# A nanobody against a small-residue helix face on a DUF4830 domain

The target is the DUF4830 domain-containing protein from *Anaerotruncus colihominis*, and the binder is a nanobody. The site poses a problem of chemistry more than of charge. Helices supply small residues (A56, A60, A67, G68) among greasy ones (I63, L66, L70), and strands add F30, I91, L101 and Y103. Polar handholds are few: N64 on a helix, R131 in a loop, and exposed backbone. A binder must therefore cover a largely greasy surface closely while still satisfying those few polar groups. All structures and binding effects described here are computed predictions, and none has been measured.

Target sequence: MKRNTWLKPVALLVIIFALFQSGKTRRQDFYIRIYQMQDGVRGALVKSVEGPLRKADDYAPQINELAGILAPSEAYGGVLDPSGALYEITIGPVDKDKNELIYFVYFQDGRILLRIENSASGTPLYQVAARPPEAFLTYIDS

Starting nanobody sequence: QVQLVESGGGLVQPGRSLRLSCAASGYTGTFAVMAWYRQAPGKQRELVASIYEDGEAYYADSVKGRFTISRDNGKNTVYLQMNSLKPEDTAVYYCNVFLPFYWGQGTQVTVSS

In silico complex, binder last:
């Protein structure tokens, strides 16, 4: 009976690398902050969600609900100026002083319209969300 | 942590089909929405399709009638059936949950003669 001992050094390196990854793995902490907007100026903070995303943890269900409310049904063909926004949603990693995503929220004709800005793009996206404004209003009151 | 793993990409000729899969882990609930995005070189990442937990789905105009999104909630897996592929469908395809902030690693789709 012969065993392949050549793989022991490789397996050891993989184990050491895996232990290094798990022993120093950072939680990915994110904030979501929702501000009321008035004439293009950020107003009151009306909702704040912050913390690691984990199974059945306090924050993942709230992020999941917001994602469902904001999920796009189609592109919006017009232009949306931030001065007309009702709400601003800022999303980013807690350990960095930089928003990764900004949503500007508009209610028009019974629909949620979105202007989406991210740090990797210079051109905003304009979208129509699939859910109506009352879903969003219920979310921020909860 | 939520983790997303895309698979099923490849090189195909125009007119052929591919089926993409994305397995999500790290959430014990059902995702409210799962989505596919794509990014071609030098272009902005764009929505391809999204699907709610009840099966309600939305598509970009450029893929309507050719692509079908579906999901298996028991496996937290989303699929993209891509029929009648065109060279302009060439991109890295990403699956997404929890808003466009959380992405998988992507899977390359290349449609070329």
């Amino acid at each position: 009976m012969k065993r392949n001992t050549w793989l022991k050094p490789v397996a050891l390196l993989v184990i050491i690398f895996a232990l290094f990854q798990s022993g120093k793995t950072r939680r990915q902490d994110f904030y979501i902050r929702i501000y009321q907007m008035q004439d293009g100026v950020r107003g009151a903070l009306v909702k704040s969600v912050e913390g690691p995303l984990r199974k059945a943890d306090d924050y993942a269900p709230q992020i999941n609900e917001l994602a469902g409310i904001l999920a796009p049904s189609e592109a919006y063909g017009g232009v949306l100026d931030p001065s007309g926004a009702l709400y601003e949603i800022t999303i980013g990693p807690v350990d960095k002083d930089k928003n990764e995503l900004i949503y500007f929220v508009y209610f028009q004709d019974g629909r949620i319209l979105l202007r989406i800005e991210n740090s990797a793009s210079g051109t905003p996206l304009y979208q129509v969300a699939a859910r109506p404004p009352e879903a969003f209003l219920t979310y921020i009151d909860s | 942590q939520v983790q997303l793993v895309e698979s099923g990409g490849g090189l195909v000729q125009p007119g052929r089909s591919l089926r993409l899969s994305c397995a999500a882990s790290g959430y014990t609930g059902t995702f409210a929405v799962m989505a596919w995005y794509r990014q071609a070189p030098g272009k902005q990442r764009e929505l391809v399709a999204s699907i709610y937990e009840d099966g309600e789905a939305y598509y970009a105009d450029s893929v309507k009638g050719r692509f079908t999104i579906s999901r298996d909630n028991g496996k937290n897996t989303v699929y993209l059936q891509m029929n009648s592929l065109k060279p302009e469908d060439t991109a890295v395809y990403y699956c997404n949950v929890f808003l466009p902030f959380y992405w998988g690693q992507g899977t390359q789709v290349t449609v070329s003669s």

Residues are numbered sequentially along each chain, not by an antibody scheme.

## The CDR2 face: G68, A71 and S73

The first candidate carries two CDR2 mutations, S to Y at position 50 and Y to W at position 52. From what the model says, the pair likely diminishes binding, and by a large margin. In the starting design, S50 only grazes the target's P72, while the side chain of Y52 hydrogen-bonds to the backbone of G68 and packs against G68, A71, A130 and R131. The candidate yields no pose reliable enough to show what replaces these contacts. Both new side chains are larger, so crowding is a plausible cause, but the two effects cannot be separated. The starting design remains the reference.

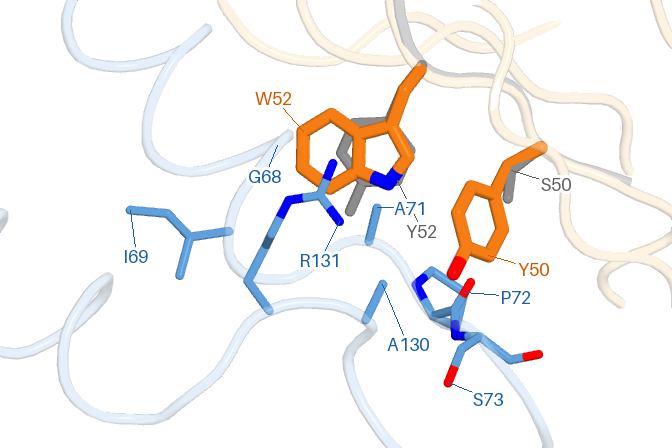
Close-up of S50Y and Y52W laid onto the earlier design's pose, with the old side chains gray, the new ones orange and target residues including G68, A71, P72 and R131 blue. The close-ups each come from a single predicted structure, whose polar contacts are dashed; some don't hold up in repeat predictions, and the text doesn't count them.

Another candidate combines Y to S at position 58, in CDR2, with L to I at position 99, in CDR3. This variant is predicted to engage the target far less strongly than the best design so far. Y58 rests on the target's S73 and A130; S58 keeps only S73. L99 packs against L66, A67, L70 and I91, whereas I99 makes just slight contact with I63 and Y103. The pose shifts, and the binder's V33 loses A67. Isoleucine is as greasy as leucine, so the difference at 99 may be one of shape, though the serine may share the blame. The starting design is kept.

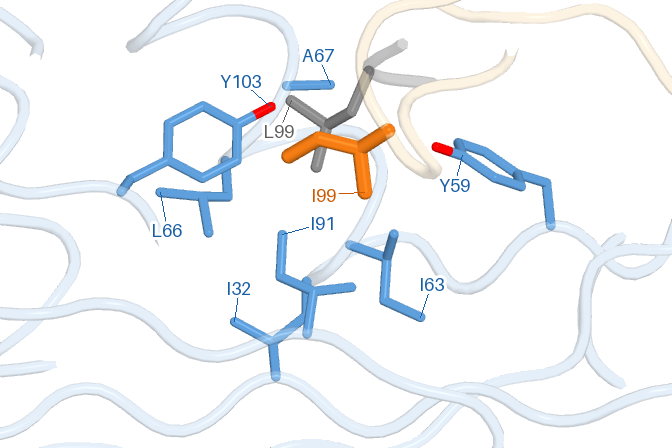
Close-up of L99I, with target residues including I63, L66, A67, I91 and Y103.

## The CDR1 contact with N64 and A67

At position 32 in CDR1, A is changed to L. Bearing this mutation, the binder is predicted to bind the target far less strongly. A32 sits against the target's N64, and its backbone hydrogen-bonds to that residue. No dependable pose emerges for L32, so the fate of the bond is unknown. A likely reason is size: leucine needs room where alanine lies close to the helix. The starting design still leads.

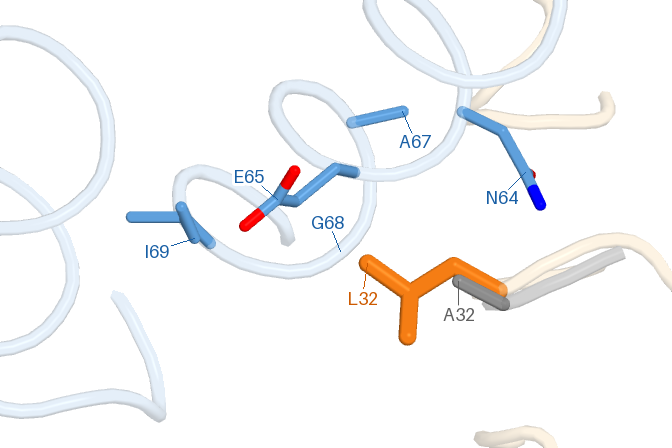
Close-up of A32L laid onto the earlier design's pose, with target residues including N64, A67 and G68.

G to T at position 26, also in CDR1, is tested alone. Relative to the best design so far, it makes the binder a poorer predicted binder of the target, a plain loss rather than a drastic one. G26 has only a glancing contact with R54 and K55, and T26 has no lasting one. The pose moves: Y58 gains a hydrogen bond to R131 and F98 gains packing on L70 and Y103, while V33 loses A67 and F101 loses F30 and E100. These mixed changes do not clearly explain the result. The mutation is not carried forward.

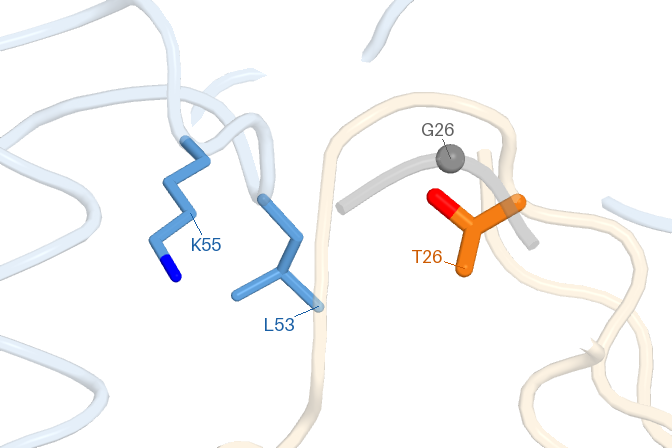
Close-up of G26T, with target residues L53 and K55.

At position 33 in CDR1, V is replaced by E. If this mutation is applied to the binder, predicted binding will go down sharply. V33 packs on the target's A67 and A71, a small, nonpolar patch. The model finds no trustworthy arrangement for E33. The probable difficulty is placing a negative charge against alanines that offer it no partner. V33 stays.

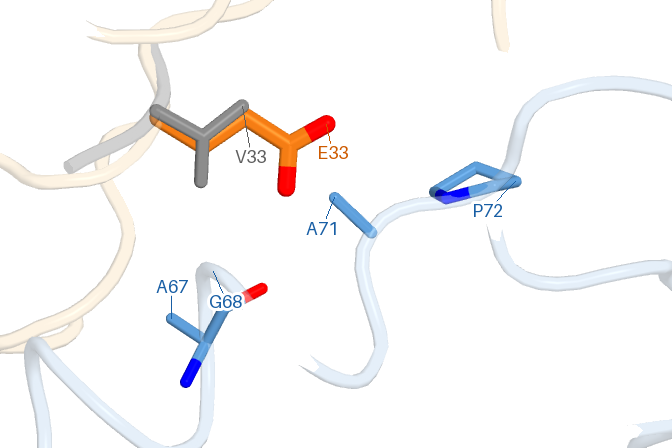
Close-up of V33E laid onto the earlier design's pose, with target residues A67, G68, A71 and P72.

## Aromatic anchors and the charge at R131

Here Y to W at position 52 is paired with F to L at position 98, in CDR3. From what the model says, the combination likely diminishes binding by a wide margin. The Y52 contacts at stake are the hydrogen bond to the G68 backbone and the packing on G68, A71, A130 and R131; F98 packs on I63 and N64. Neither replacement can be placed with confidence. Leucine keeps F98's greasiness but not its aromatic ring, which may matter, yet W52 could equally be responsible. The starting design remains in place.

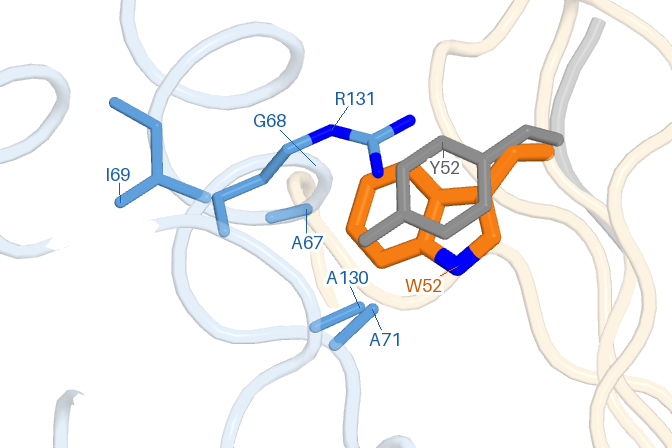
Close-up of Y52W laid onto the earlier design's pose, with target residues including G68, A71, A130 and R131.

The following candidate joins Y to W at position 27, in CDR1, with E to G at position 56, in CDR2. The variant is predicted to engage the target far less strongly than the best design so far. Y27 lightly meets K55, A56 and N64, while E56 forms a salt bridge with the target's R131. The modelled pose is too uncertain to read new contacts. Glycine has no side chain, so it cannot supply that salt bridge, a likely part of the loss; the share due to W27 is unknown. Neither mutation is retained.

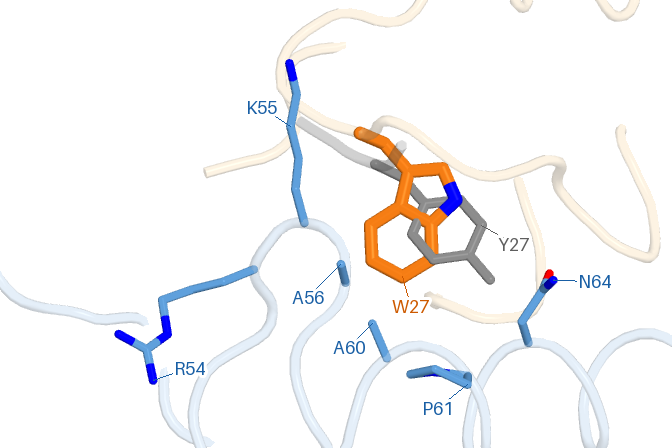
Close-up of Y27W laid onto the earlier design's pose, with target residues including K55, A56, A60 and N64.

At position 98, F is changed to E, with nothing else altered. Bearing this mutation, the binder is predicted to bind the target far less strongly. F98 packs on I63 and N64; where E98 would settle remains unclear. An acidic side chain is poorly suited to greasy I63, which probably underlies the drop. F98 is kept.

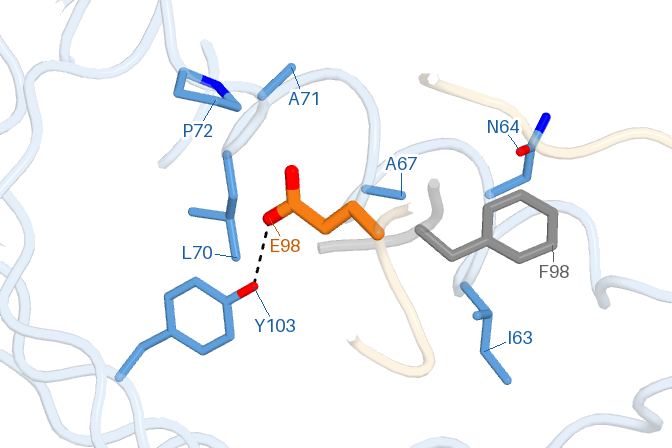
Close-up of F98E, with target residues including I63, N64, L70 and Y103.

E to Y at position 56 is also a single mutation. Relative to the best design so far, it makes the binder a much poorer predicted binder of the target. E56 is the salt-bridge partner of R131, and Y56 finds no lasting contact. The pose shifts as well, costing V33 its packing on A67 and F101 its packing on F30 and E100. Tyrosine is uncharged at ordinary pH, so losing the ion pair is the simplest explanation. The starting design holds.

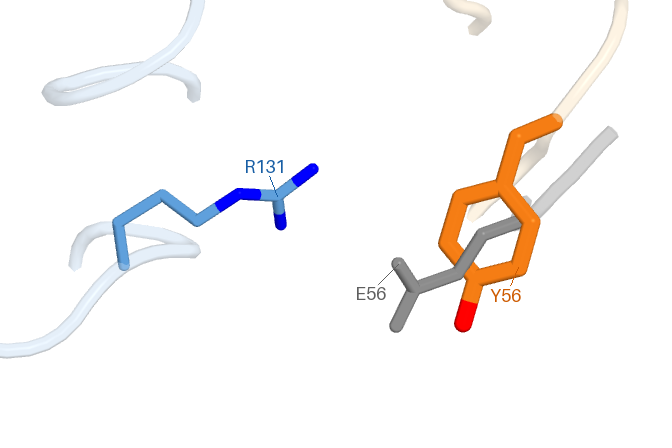
Close-up of E56Y, with target residue R131.

## Position 58 and its neighbors

At position 58, Y is changed to F. If this mutation is applied to the binder, predicted binding will go up, a plain gain. The ring still packs on S73 and A130, and after a shift in pose the binder's P100 also packs on Y103. Y58 makes no hydrogen bond in the starting design, so removing its hydroxyl may cost little. This candidate becomes the best design so far, and F58 is carried forward.

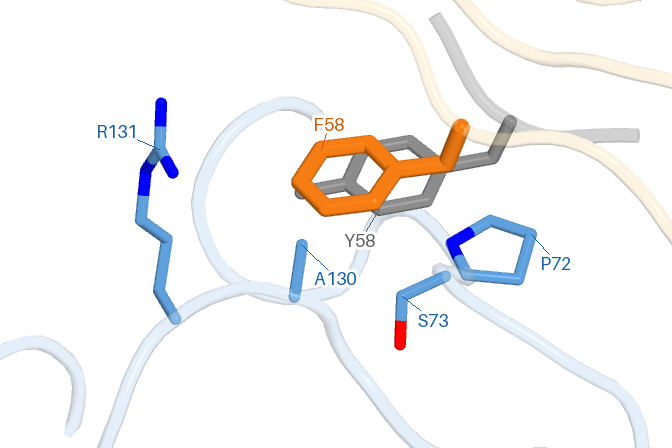
Close-up of Y58F, with target residues P72, S73, A130 and R131.

On this new background, Y to W at position 52 is combined with F to I at position 98. From what the model says, the pair likely diminishes binding severely. Y52 still hydrogen-bonds to the G68 backbone and packs on G68, A130 and R131, and F98 now covers L53, I63 and N64. The candidate gives no firm pose from which to judge either replacement. Isoleucine is greasy but lacks a ring, so lost aromatic packing is possible; the pairing leaves this unproven. The F58 design stays ahead.

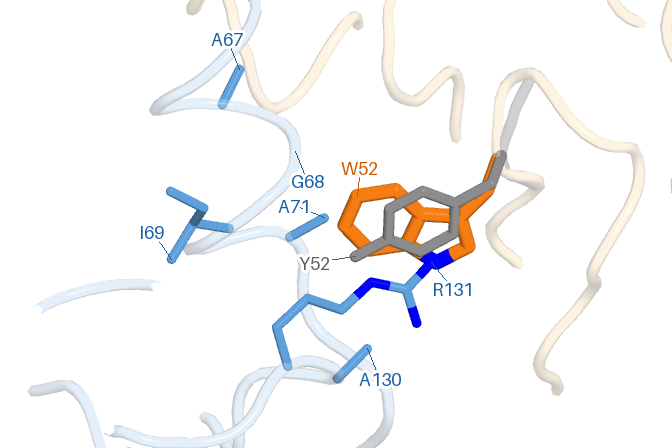
Close-up of Y52W laid onto the earlier design's pose, with target residues including G68, A71, A130 and R131.

V to Y at position 33 and L to S at position 99 come together. This variant is predicted to engage the target far less strongly than the best design so far. V33 packs on A67 and A71, and L99 on L66 and A67. No convincing pose shows what Y33 and S99 do instead. Serine is small and polar where leucine is greasy, so weaker packing is a reasonable suspicion, but the bulk of Y33 may also contribute. Both mutations are dropped.

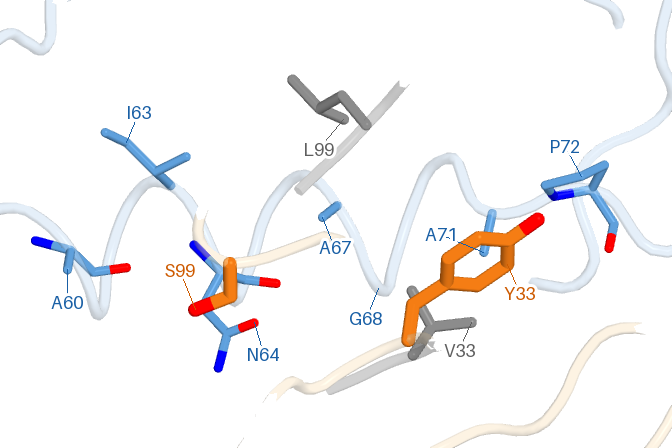
Close-up of V33Y and L99S laid onto the earlier design's pose, with target residues including I63, A67, G68 and A71.

Two CDR2 mutations follow: E to R at position 53 and F to N at position 58. Bearing them, the binder is predicted to bind the target with essentially unchanged strength. E53 has no lasting contact, and R53 merely skims N64. N58 keeps S73 but not A130. Elsewhere, Y37 gains Q127, Y52 gains a hydrogen bond to R131 and F98 gains A67, while Y27 loses A60 and its hydrogen bond to N64, and F98 loses I63. Gains and losses may roughly cancel. The F58 design remains the reference.

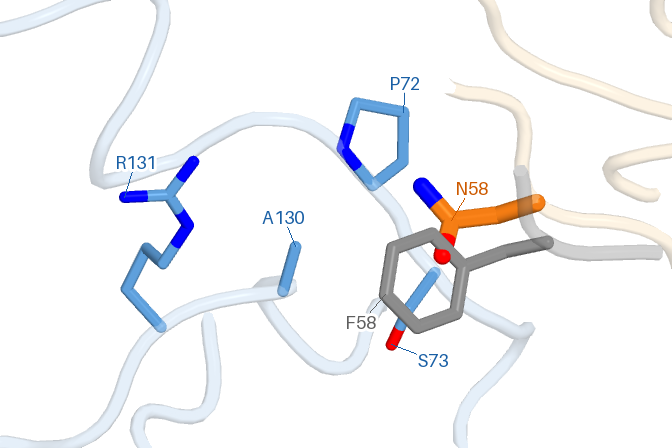
Close-up of F58N, with target residues P72, S73, A130 and R131.

## The CDR3 tip, L101 and Y103

This candidate has T to I at position 30, in CDR1, and F to L at position 101, in CDR3. Relative to the best design so far, the pair makes the binder a better predicted binder of the target, by a plain margin. The backbone of residue 30 keeps its hydrogen bond to N64. F101 packs on the target's F30, I91 and L101; its leucine replacement only lightly meets the target's L101, Y103 and I116. Meanwhile F98 trades I63 and N64 for L70, A71 and P72, and Y27 loses its hydrogen bond to N64. The greasy new surroundings of F98 may compensate, but neither mutation can claim the gain alone. Both are carried forward.

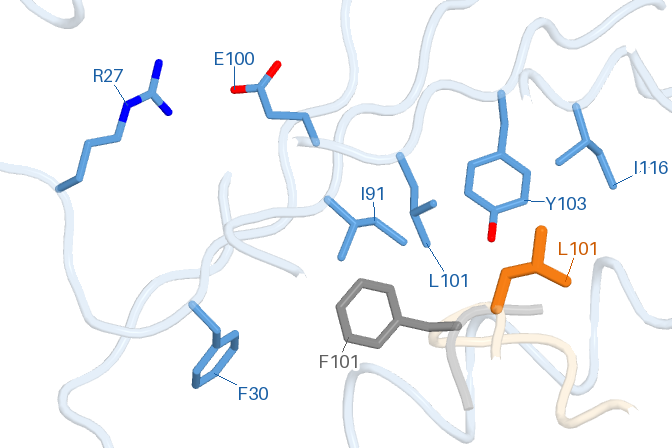
Close-up of F101L, with target residues including F30, I91, L101, Y103 and I116.

Y to Q at position 52 is joined by F to R at position 98. If these mutations are applied to the binder, predicted binding will go down steeply. Y52 hydrogen-bonds to R131 and to the G68 backbone, and packs on G68, A71, A130 and R131. F98 packs on A67, L70, A71, P72, Y103 and I116, with a backbone hydrogen bond to Y103. The model cannot place the replacements reliably. A positive charge among so many greasy neighbors is a likely burden, although Q52 also gives up an aromatic ring. The design with I30, F58 and L101 stays in front.

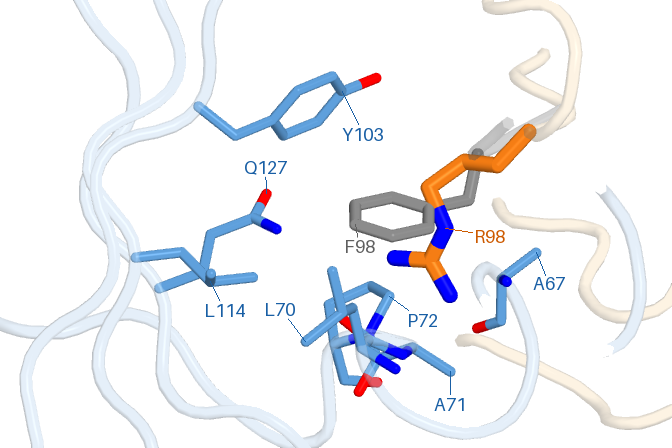
Close-up of F98R laid onto the earlier design's pose, with target residues including A67, L70, A71, P72 and Y103.

F to Y at position 58 restores the original tyrosine, and P to N at position 100 alters CDR3. From what the model says, the pair likely enhances binding, again by a plain margin. Y58 packs on S73 and A130 just as F58 does. P100 barely reaches I63 and L101, whereas N100 packs on the target's L101 and hydrogen-bonds to Y103. Y27 regains its hydrogen bond to N64, and F98 moves from L70, A71 and P72 to Y59 and A60. Asparagine's polar side chain can form hydrogen bonds that proline's cannot, which may help, though the mutations are not separated. Both enter the best design so far.

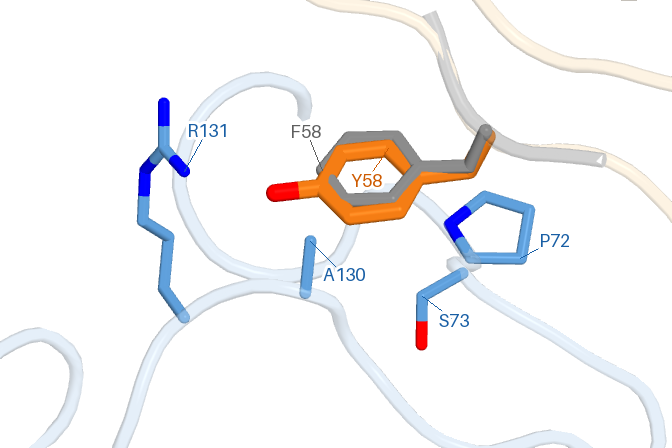
Close-up of F58Y, with target residues P72, S73, A130 and R131.

## The assembled interface

That candidate is the best overall, and is predicted to bind far better than the starting design. It differs from the start at three positions: I30, N100 and L101.

Final nanobody sequence: QVQLVESGGGLVQPGRSLRLSCAASGYTGIFAVMAWYRQAPGKQRELVASIYEDGEAYYADSVKGRFTISRDNGKNTVYLQMNSLKPEDTAVYYCNVFLNLYWGQGTQVTVSS

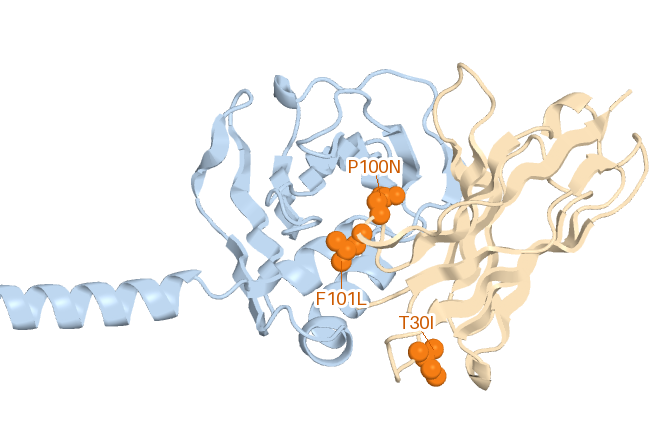
The whole final complex, with the target pale blue, the binder pale orange and the side chains that differ from the start shown as orange spheres.

## What this target wants from a binder

The predictions favor a greasy, closely fitting center with a few well-placed polar contacts. The firmest lessons come from single mutations. Position 56 wants an acid to pair with the target's R131. Position 33 wants a small, greasy side chain against the alanines, not a charge. Position 32 wants to stay small beside N64. Position 98 does not tolerate an acid, and phenylalanine is the safe choice there even as its neighbors change; leucine, isoleucine and arginine also fare badly, but always alongside a change at 52.

Other lessons carry more doubt. Tyrosine at 52 and leucine at 99 look worth keeping, yet their replacements are tested only in pairs. At 58, either tyrosine or phenylalanine serves; serine appears in a poor pair and asparagine in a neutral one, so a ring is a preference, not a proven need. Isoleucine at 30, leucine at 101 and asparagine at 100 belong to favorable pairs, with credit unassigned. Glycine at 26 is best left alone, for reasons the contacts do not reveal. Above all, the predictions advise against putting charge on the greasy helix face or bulk where the binder already sits close.